# Tuning a minibinder against acetyl-CoA synthetase

The target is acetyl-CoA synthetase, or possibly one domain of it.

Target sequence: MPSASSGPCRAGHAEVSVSPGDPVRRRLCVRPGAVVTLVLRPRMDDKRWTGVVSSAPALVAPSEWGLDADGTAHATLRCAGTRGGTAKVTVVAKAPDVAGAARPAFTLDVDVVPYAQQG

Starting binder: NLADYSPAQQKRLKELWAMNDAFNDWIDEQEARFKAKGGLSAAERRRFEEWKYEQEMKYYHKMAPKYEAL

Predicted structure:
């Protein structure tokens, strides 16, 4: 079980769980090197989680993506940017029988905050 | 995304990720040992958190140039 460092930002292993009815946009503060496990419970509508993308993969990289038989999605986000910055991580969903591209359905704004002493 | 890197860069990146995983696992183990002591005061918890921050800062400071070299 990952635990918080002595700052407000998550370090090491962290988990973000999303359930139906939760806010569809959330913010997370992390330290460089954090590994975030994003767990999205099955949707209550006809859509399925289909993938994850990052606006800044050099800063926050989706490294793994999986979909369980029950529709739970798992993504691993590796937060490597040492100078810091913000990445918008978007999880997309699509109804399987409908033509067209998957659409954004959850957003995690990840702020990567460097450690104070980098010299 | 990962596909934007060459195969050599991808291998290097995965090696760096594995090093981070080992470090994070080591920290988790130290924290588990700390918490297993029981009866922890606020001062003891603060000292552990300060120790943890220092270890994380030192380790990830050393990792920064390796990622920037990709």
């Amino acid at each position: 079980m990952p635990s918080a460092s002595s700052g407000p930002c998550r370090a090491g292993h962290a988990e973000v769980s999303v359930s139906p009815g939760d806010p569809v946009r959330r913010r997370l503060c992390v330290r460089p090197g954090a590994v975030v496990t994003l767990v999205l419970r099955p949707r209550m509508d006809d859509k399925r989680w289909t993938g994850v993308v990052s606006s800044a993969p050099a800063l926050v990289a989706p490294s793994e993506w999986g979909l369980d038989a029950d529709g739970t999605a798992h993504a691993t986000l590796r937060c490597a940017g040492t100078r810091g910055g913000t990445a918008k991580v978007t999880v997309v969903a699509k109804a399987p029988d409908v033509a067209g591209a998957a659409r954004p359905a959850f957003t995690l704004d990840v702020d990567v905050v460097p450690y104070a002493q980098q010299g | 995304n990962l596909a934007d890197y060459s195969p050599a860069q991808q291998k290097r990146l995965k090696e760096l990720w594995a090093m981070n995983d080992a470090f994070n696992d080591w920290i988790d183990e130290q924290e588990a040992r700390f918490k297993a002591k029981g009866g922890l005061s606020a001062a003891e918890r603060r000292r552990f958190e300060e120790w943890k921050y220092e270890q994380e800062m030192k380790y990830y400071h050393k990792m920064a140039p390796k990622y920037e070299a990709l």

All structures and changes in binding described here come from computation, not from measurement.

## The binder's two helices

The first mutant, Asp21His in helix 1, is predicted to weaken binding. Neither it nor the starting binder settles into a reliable pose, so contacts cannot explain the result. The start remains the working design.

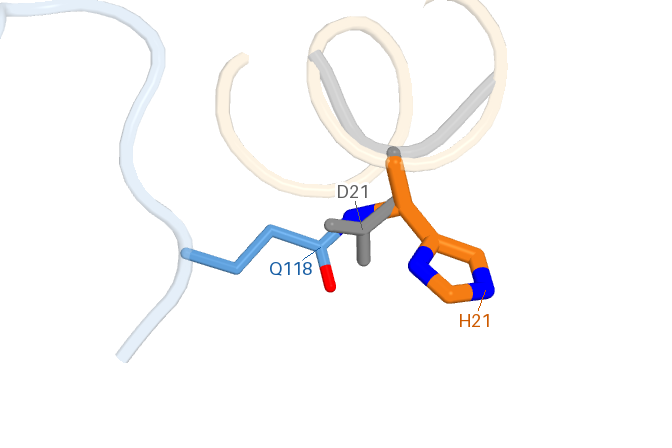
Asp21His near target Gln118, with the old binder overlaid on the new pose, the old side chain gray, the new one orange and the target's residues blue. Here and below, any dashes link polar atoms that lie close in one sampled model; only those that persist from model to model count as bonds in the text.

His61Met, in helix 2, leaves predicted binding about the same. The placement stays uncertain with either side chain, and His61 is retained.

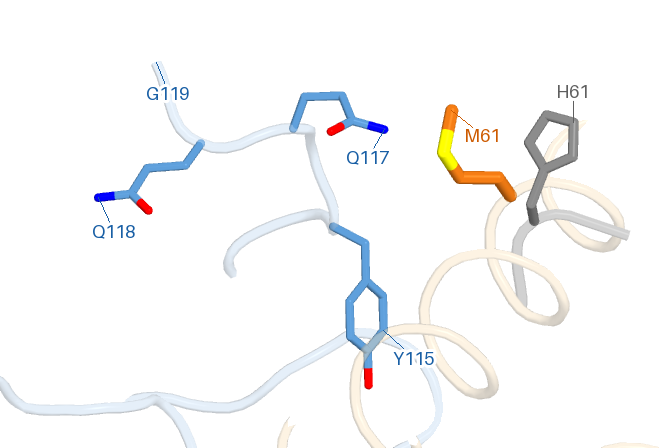
His61Met with target Tyr115, Gln117, Gln118 and Gly119.

## Helix 2 and the target's C-terminal loop

Met57Arg is predicted to strengthen binding. A credible pose emerges, with Arg57 against target Tyr115. Arginine's long stem and flat, charged tip may suit an exposed aromatic ring among polar neighbors. This mutant becomes the working design.

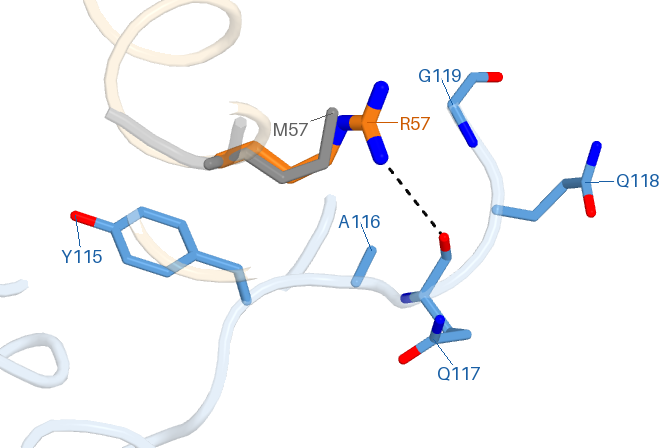
Met57Arg beside target residues Tyr115 through Gly119.

With Asn24His + Tyr53Phe, binding is predicted to weaken. Asn24 lay against target Gly12, while Tyr53 touched target Ala4 and Tyr115 and hydrogen-bonded to the Ala116 backbone. The mutant has no dependable pose and is dropped. Losing the tyrosine hydroxyl may matter, but either mutation could be responsible.

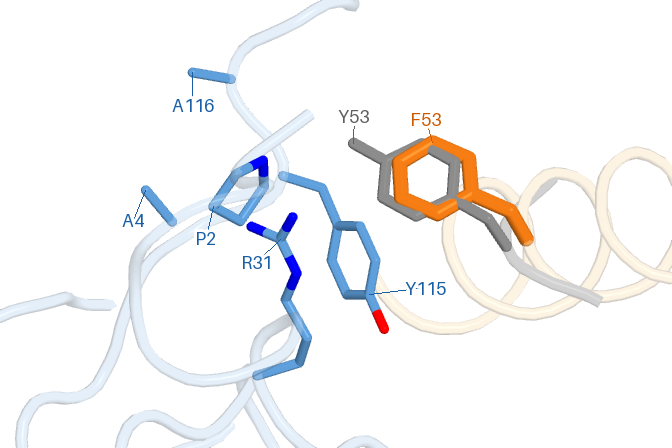
Tyr53Phe with target Ala4, Arg31, Tyr115 and Ala116.

His61Phe is predicted to strengthen binding and joins the working design. Histidine touched target Tyr115 and Gln117 and hydrogen-bonded to Gln117 and the Ala116 backbone. Phenylalanine trades those bonds for nonpolar contact along all three residues. Binder Tyr60 also shifts from target Gly33 to Thr82, bonding to its backbone, while binder Tyr53 loses its bond to target Ala116. A broad hydrophobic ring seems worth more here than the lost hydrogen bonds.

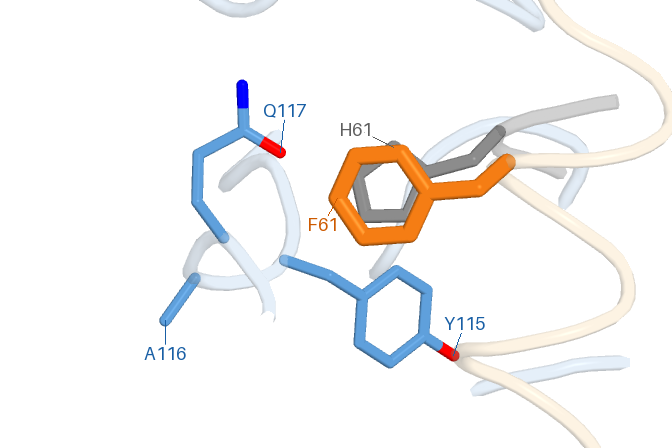
His61Phe against target Tyr115, Ala116 and Gln117.

## Around the target's Thr82 and Tyr115 loops

Tyr67Ser makes no appreciable difference to predicted binding. Serine touches target Gly81 and Thr82 just as tyrosine does, suggesting that the ring adds little at this end of helix 2. The working design keeps Tyr67.

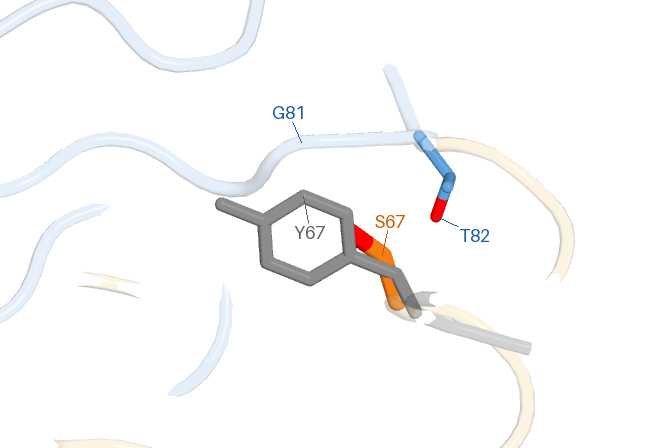
Tyr67Ser next to target Gly81 and Thr82.

Asp28Gln + Arg57Leu is predicted to weaken binding sharply. It alters both helices, replacing the aspartate that hydrogen-bonds to target His13 and the arginine that rests on target Tyr115 and Gln118. Both charges disappear and the pose becomes unreliable. The pair is discarded, with neither mutation singled out.

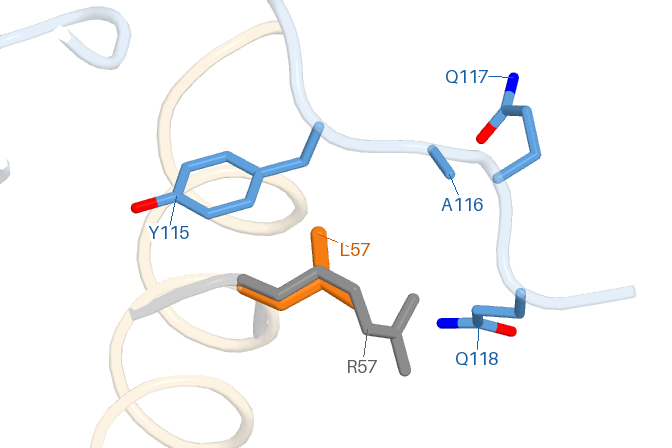
Arg57Leu overlaid on the earlier design's pose, near target Tyr115 through Gln118.

The prediction for Tyr53Asn + Phe61Val is weaker binding. Both original rings lean on target Tyr115, with Phe61 also covering target Ala116 and Gln117. The smaller replacements probably offer too little surface, and no clear pose survives. Both rings stay.

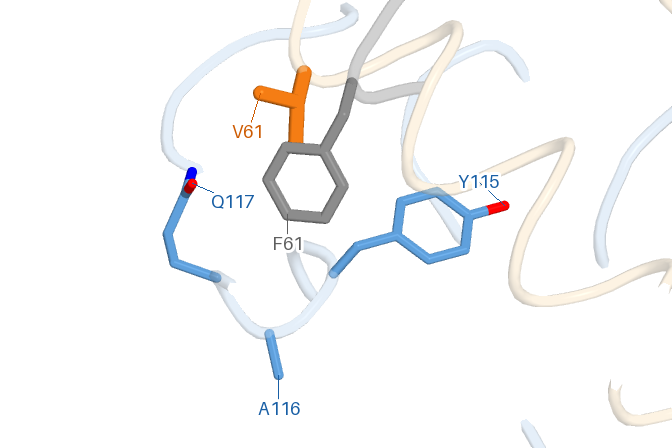
Phe61Val with target Tyr115, Ala116 and Gln117.

## The target's Gly12 patch and the loops beside it

Asn24Phe + Lys58Arg is predicted to strengthen binding, and both mutations are carried forward. Asn24 touched target Gly12 and His13, whereas Phe24 covers target Ala11 and Gly12, small residues that leave room for a ring to lie close to the backbone. Binder position 58 makes no lasting contact either way. Phe24 is therefore the likelier contributor, though it is not tested alone.

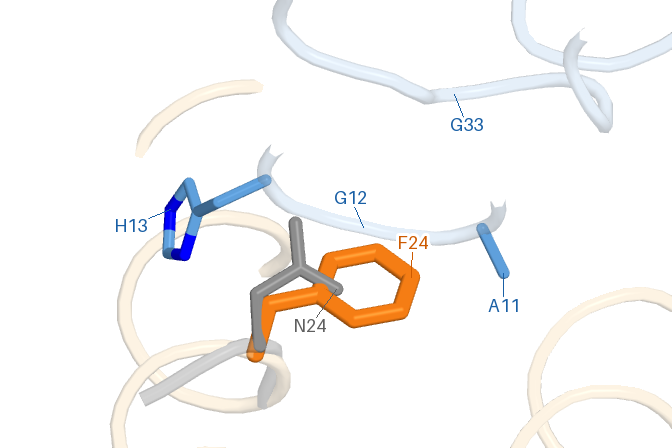
Asn24Phe among target Ala11, Gly12, His13 and Gly33.

Arg57Met + Phe61His + Lys62Leu is predicted to weaken binding greatly and is set aside. Met57 still meets target Tyr115 and adds Gln118, but His61 touches only Gln118, giving up phenylalanine's hold on Tyr115 and Gln117. Binder position 62 stays clear of the target, and binder Glu56 gains contact with target Tyr115. The loss is consistent with undoing two earlier gains.

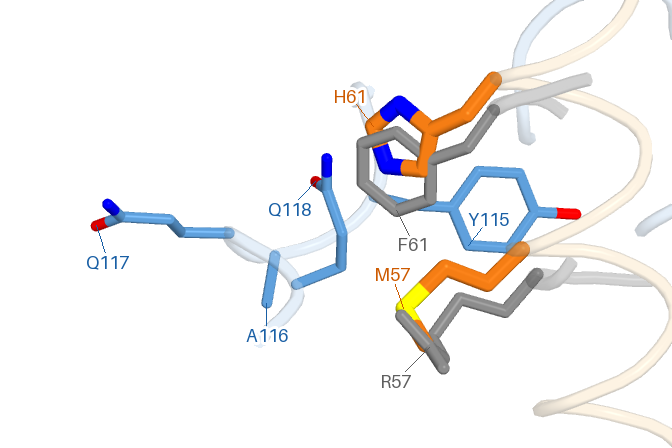
Phe61His and Arg57Met beside target Tyr115 through Gln118.

A large weakening is predicted for Asp21Tyr + Arg57Val + Tyr60Ile, which is also rejected. Asp21 formed a salt bridge with target Arg78, and Arg57 lay on target Tyr115. Tyr60 spanned target Pro32, Thr82 and Tyr115, hydrogen-bonding to the Thr82 backbone. The replacements remove charge, reach and a hydroxyl at once, and the binder can no longer be placed with confidence.

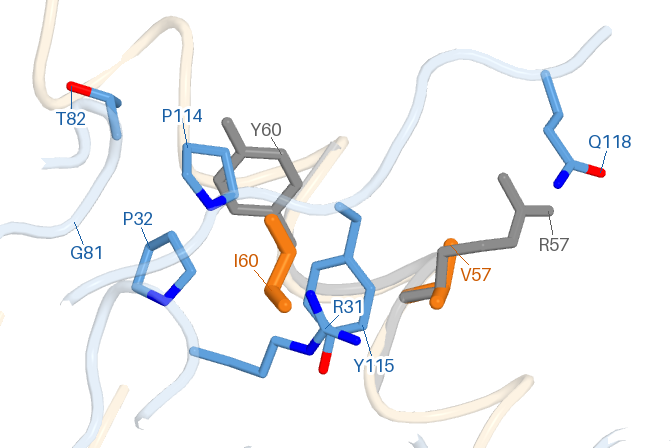
Tyr60Ile and Arg57Val overlaid on the earlier design's pose, with target Pro32, Thr82, Tyr115 and Gln118.

## The target's N-terminal stretch and Gly33

Asp25Glu + Glu50Met + Tyr53Trp is predicted to weaken binding and is not kept. Met50 reaches target Met1, where glutamate only grazed Ser3, and Trp53 adds target Pro2 to its Tyr115 contact. On helix 1, Glu25 loses aspartate's faint touch on target His13, and binder Asp28 loses its hydrogen bond to that histidine. Packing against a probably flexible chain end may be poor compensation.

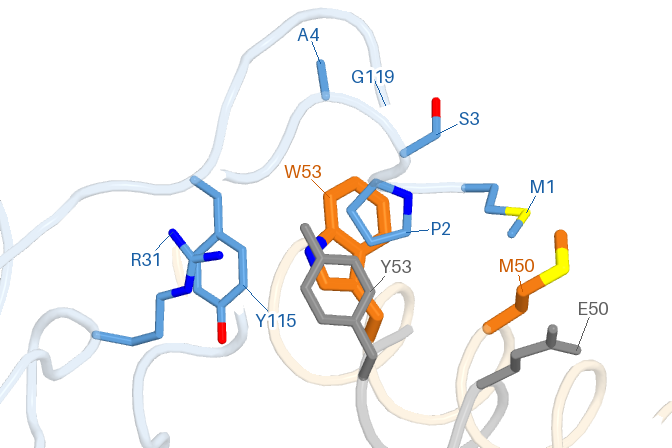
Tyr53Trp and Glu50Met near target Met1, Pro2, Ser3 and Tyr115.

Asn20Met + Glu56Asp + Tyr67Phe is predicted to strengthen binding and becomes the working design. Met20 settles on target Gly33, which asparagine only brushed, and Asp56 keeps target Ala11 while adding Tyr115. Phe67 leaves target Gly81 and Thr82, and binder Glu68 also leaves Thr82. Meanwhile, binder Phe24 gains target His13, Gly33 and Val35. Closer nonpolar packing by helix 1 is a plausible cause, though no single mutation can be credited.

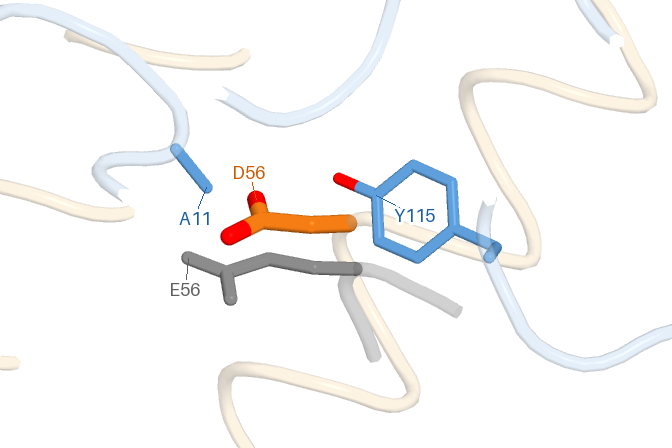
Glu56Asp with target Ala11 and Tyr115.

For Met20Trp + Tyr53Phe + Asp56Tyr, binding is predicted to weaken markedly. Trp20 stays on target Gly33. Phe53 keeps target Tyr115 and shifts from Ser5 to Ser6, but lacks the bond to the Ala116 backbone that Tyr53 had regained. Tyr56 exchanges target Tyr115 for Gly12. Binder Trp17 moves from target Ser63 to Gly33, and binder Tyr60 loses target Gly33 and a hydrogen bond to Thr82. The added bulk may disturb the fit, and the mutant is dropped.

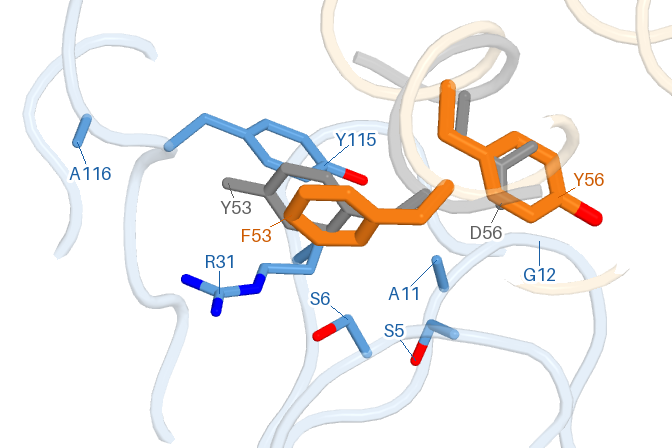
Tyr53Phe and Asp56Tyr with target Ser5, Ser6, Ala11, Gly12, Tyr115 and Ala116.

## The middle of helix 2

Glu54Lys is predicted to weaken binding substantially. Neither side chain holds a steady contact with the target, so there is no direct explanation. Binder Trp17, Tyr53 and Tyr60 lose target Ser63, Ser5 and Gly33 respectively, while binder Phe67 and Glu68 return to the Thr82 loop. The charge reversal may shift the binder indirectly. Glu54 stays.

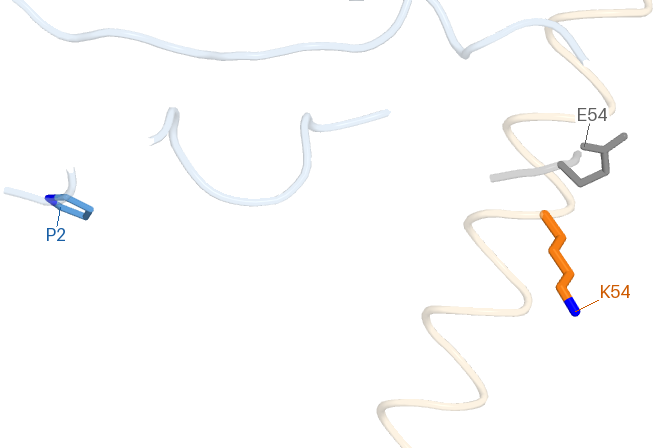
Glu54Lys with target Pro2.

Arg57Val on its own is predicted to weaken binding severely, so arginine remains. Valine still touches target Tyr115 but no longer reaches Gln118. Binder Asp56 loses target Ala11, and binder Tyr60 loses target Gly33 and a hydrogen bond to Thr82, despite added contacts from the binder's Phe24 and Phe67. Valine is short and a poor helix former, but the longer methionine also falls behind arginine, suggesting that the charged tip matters too.

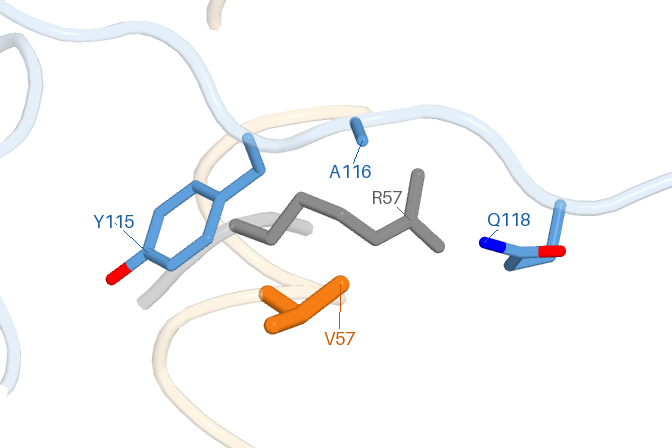
Arg57Val beside target Tyr115, Ala116 and Gln118.

## What this target wants from a binder

The best design carries Asn20Met + Asn24Phe + Glu56Asp + Met57Arg + Lys58Arg + His61Phe + Tyr67Phe. It has a confidently modelled interface and is predicted to bind far more strongly than the start.

Final binder: NLADYSPAQQKRLKELWAMMDAFFDWIDEQEARFKAKGGLSAAERRRFEEWKYEQDRRYYFKMAPKFEAL

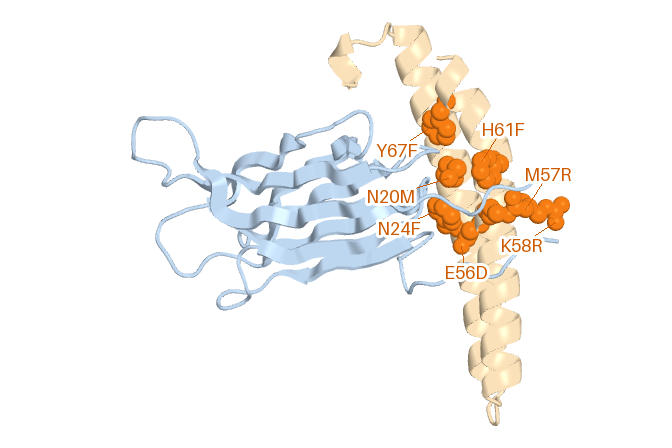
The final complex, with the target pale blue, the binder pale orange and side chains that differ from the start as orange spheres.

The predictions favor surrounding target Tyr115 with helix 2. The clearest preferences, each shown by a lone mutation, are long, charged Arg57 and hydrophobic, aromatic Phe61. Short Asp56 fits beside them, while Tyr53 and Tyr60 combine ring packing with hydrogen bonds to target Ala116 and Thr82 respectively.

On helix 1, the predictions favor nonpolar Met20 and Phe24 over the target's Gly12 and Gly33 patch. Acidic Asp21 and Asp28 pair with target Arg78 and His13, and binder Trp17, never varied, rests on target Ser63 and Arg78. Support for these residues, and for binder positions 53, 56 and 60, comes mostly from contacts and combined mutations. Binder position 67 appears tolerant.

The predictions argue against replacing Arg57 with a hydrophobic residue and against reversing the charge of Glu54, even though it makes no steady contact. More tentatively, they disfavor shrinking the rings around target Tyr115, removing the hydroxyls of binder Tyr53 and Tyr60, or adding bulk at binder positions 20, 53 and 56.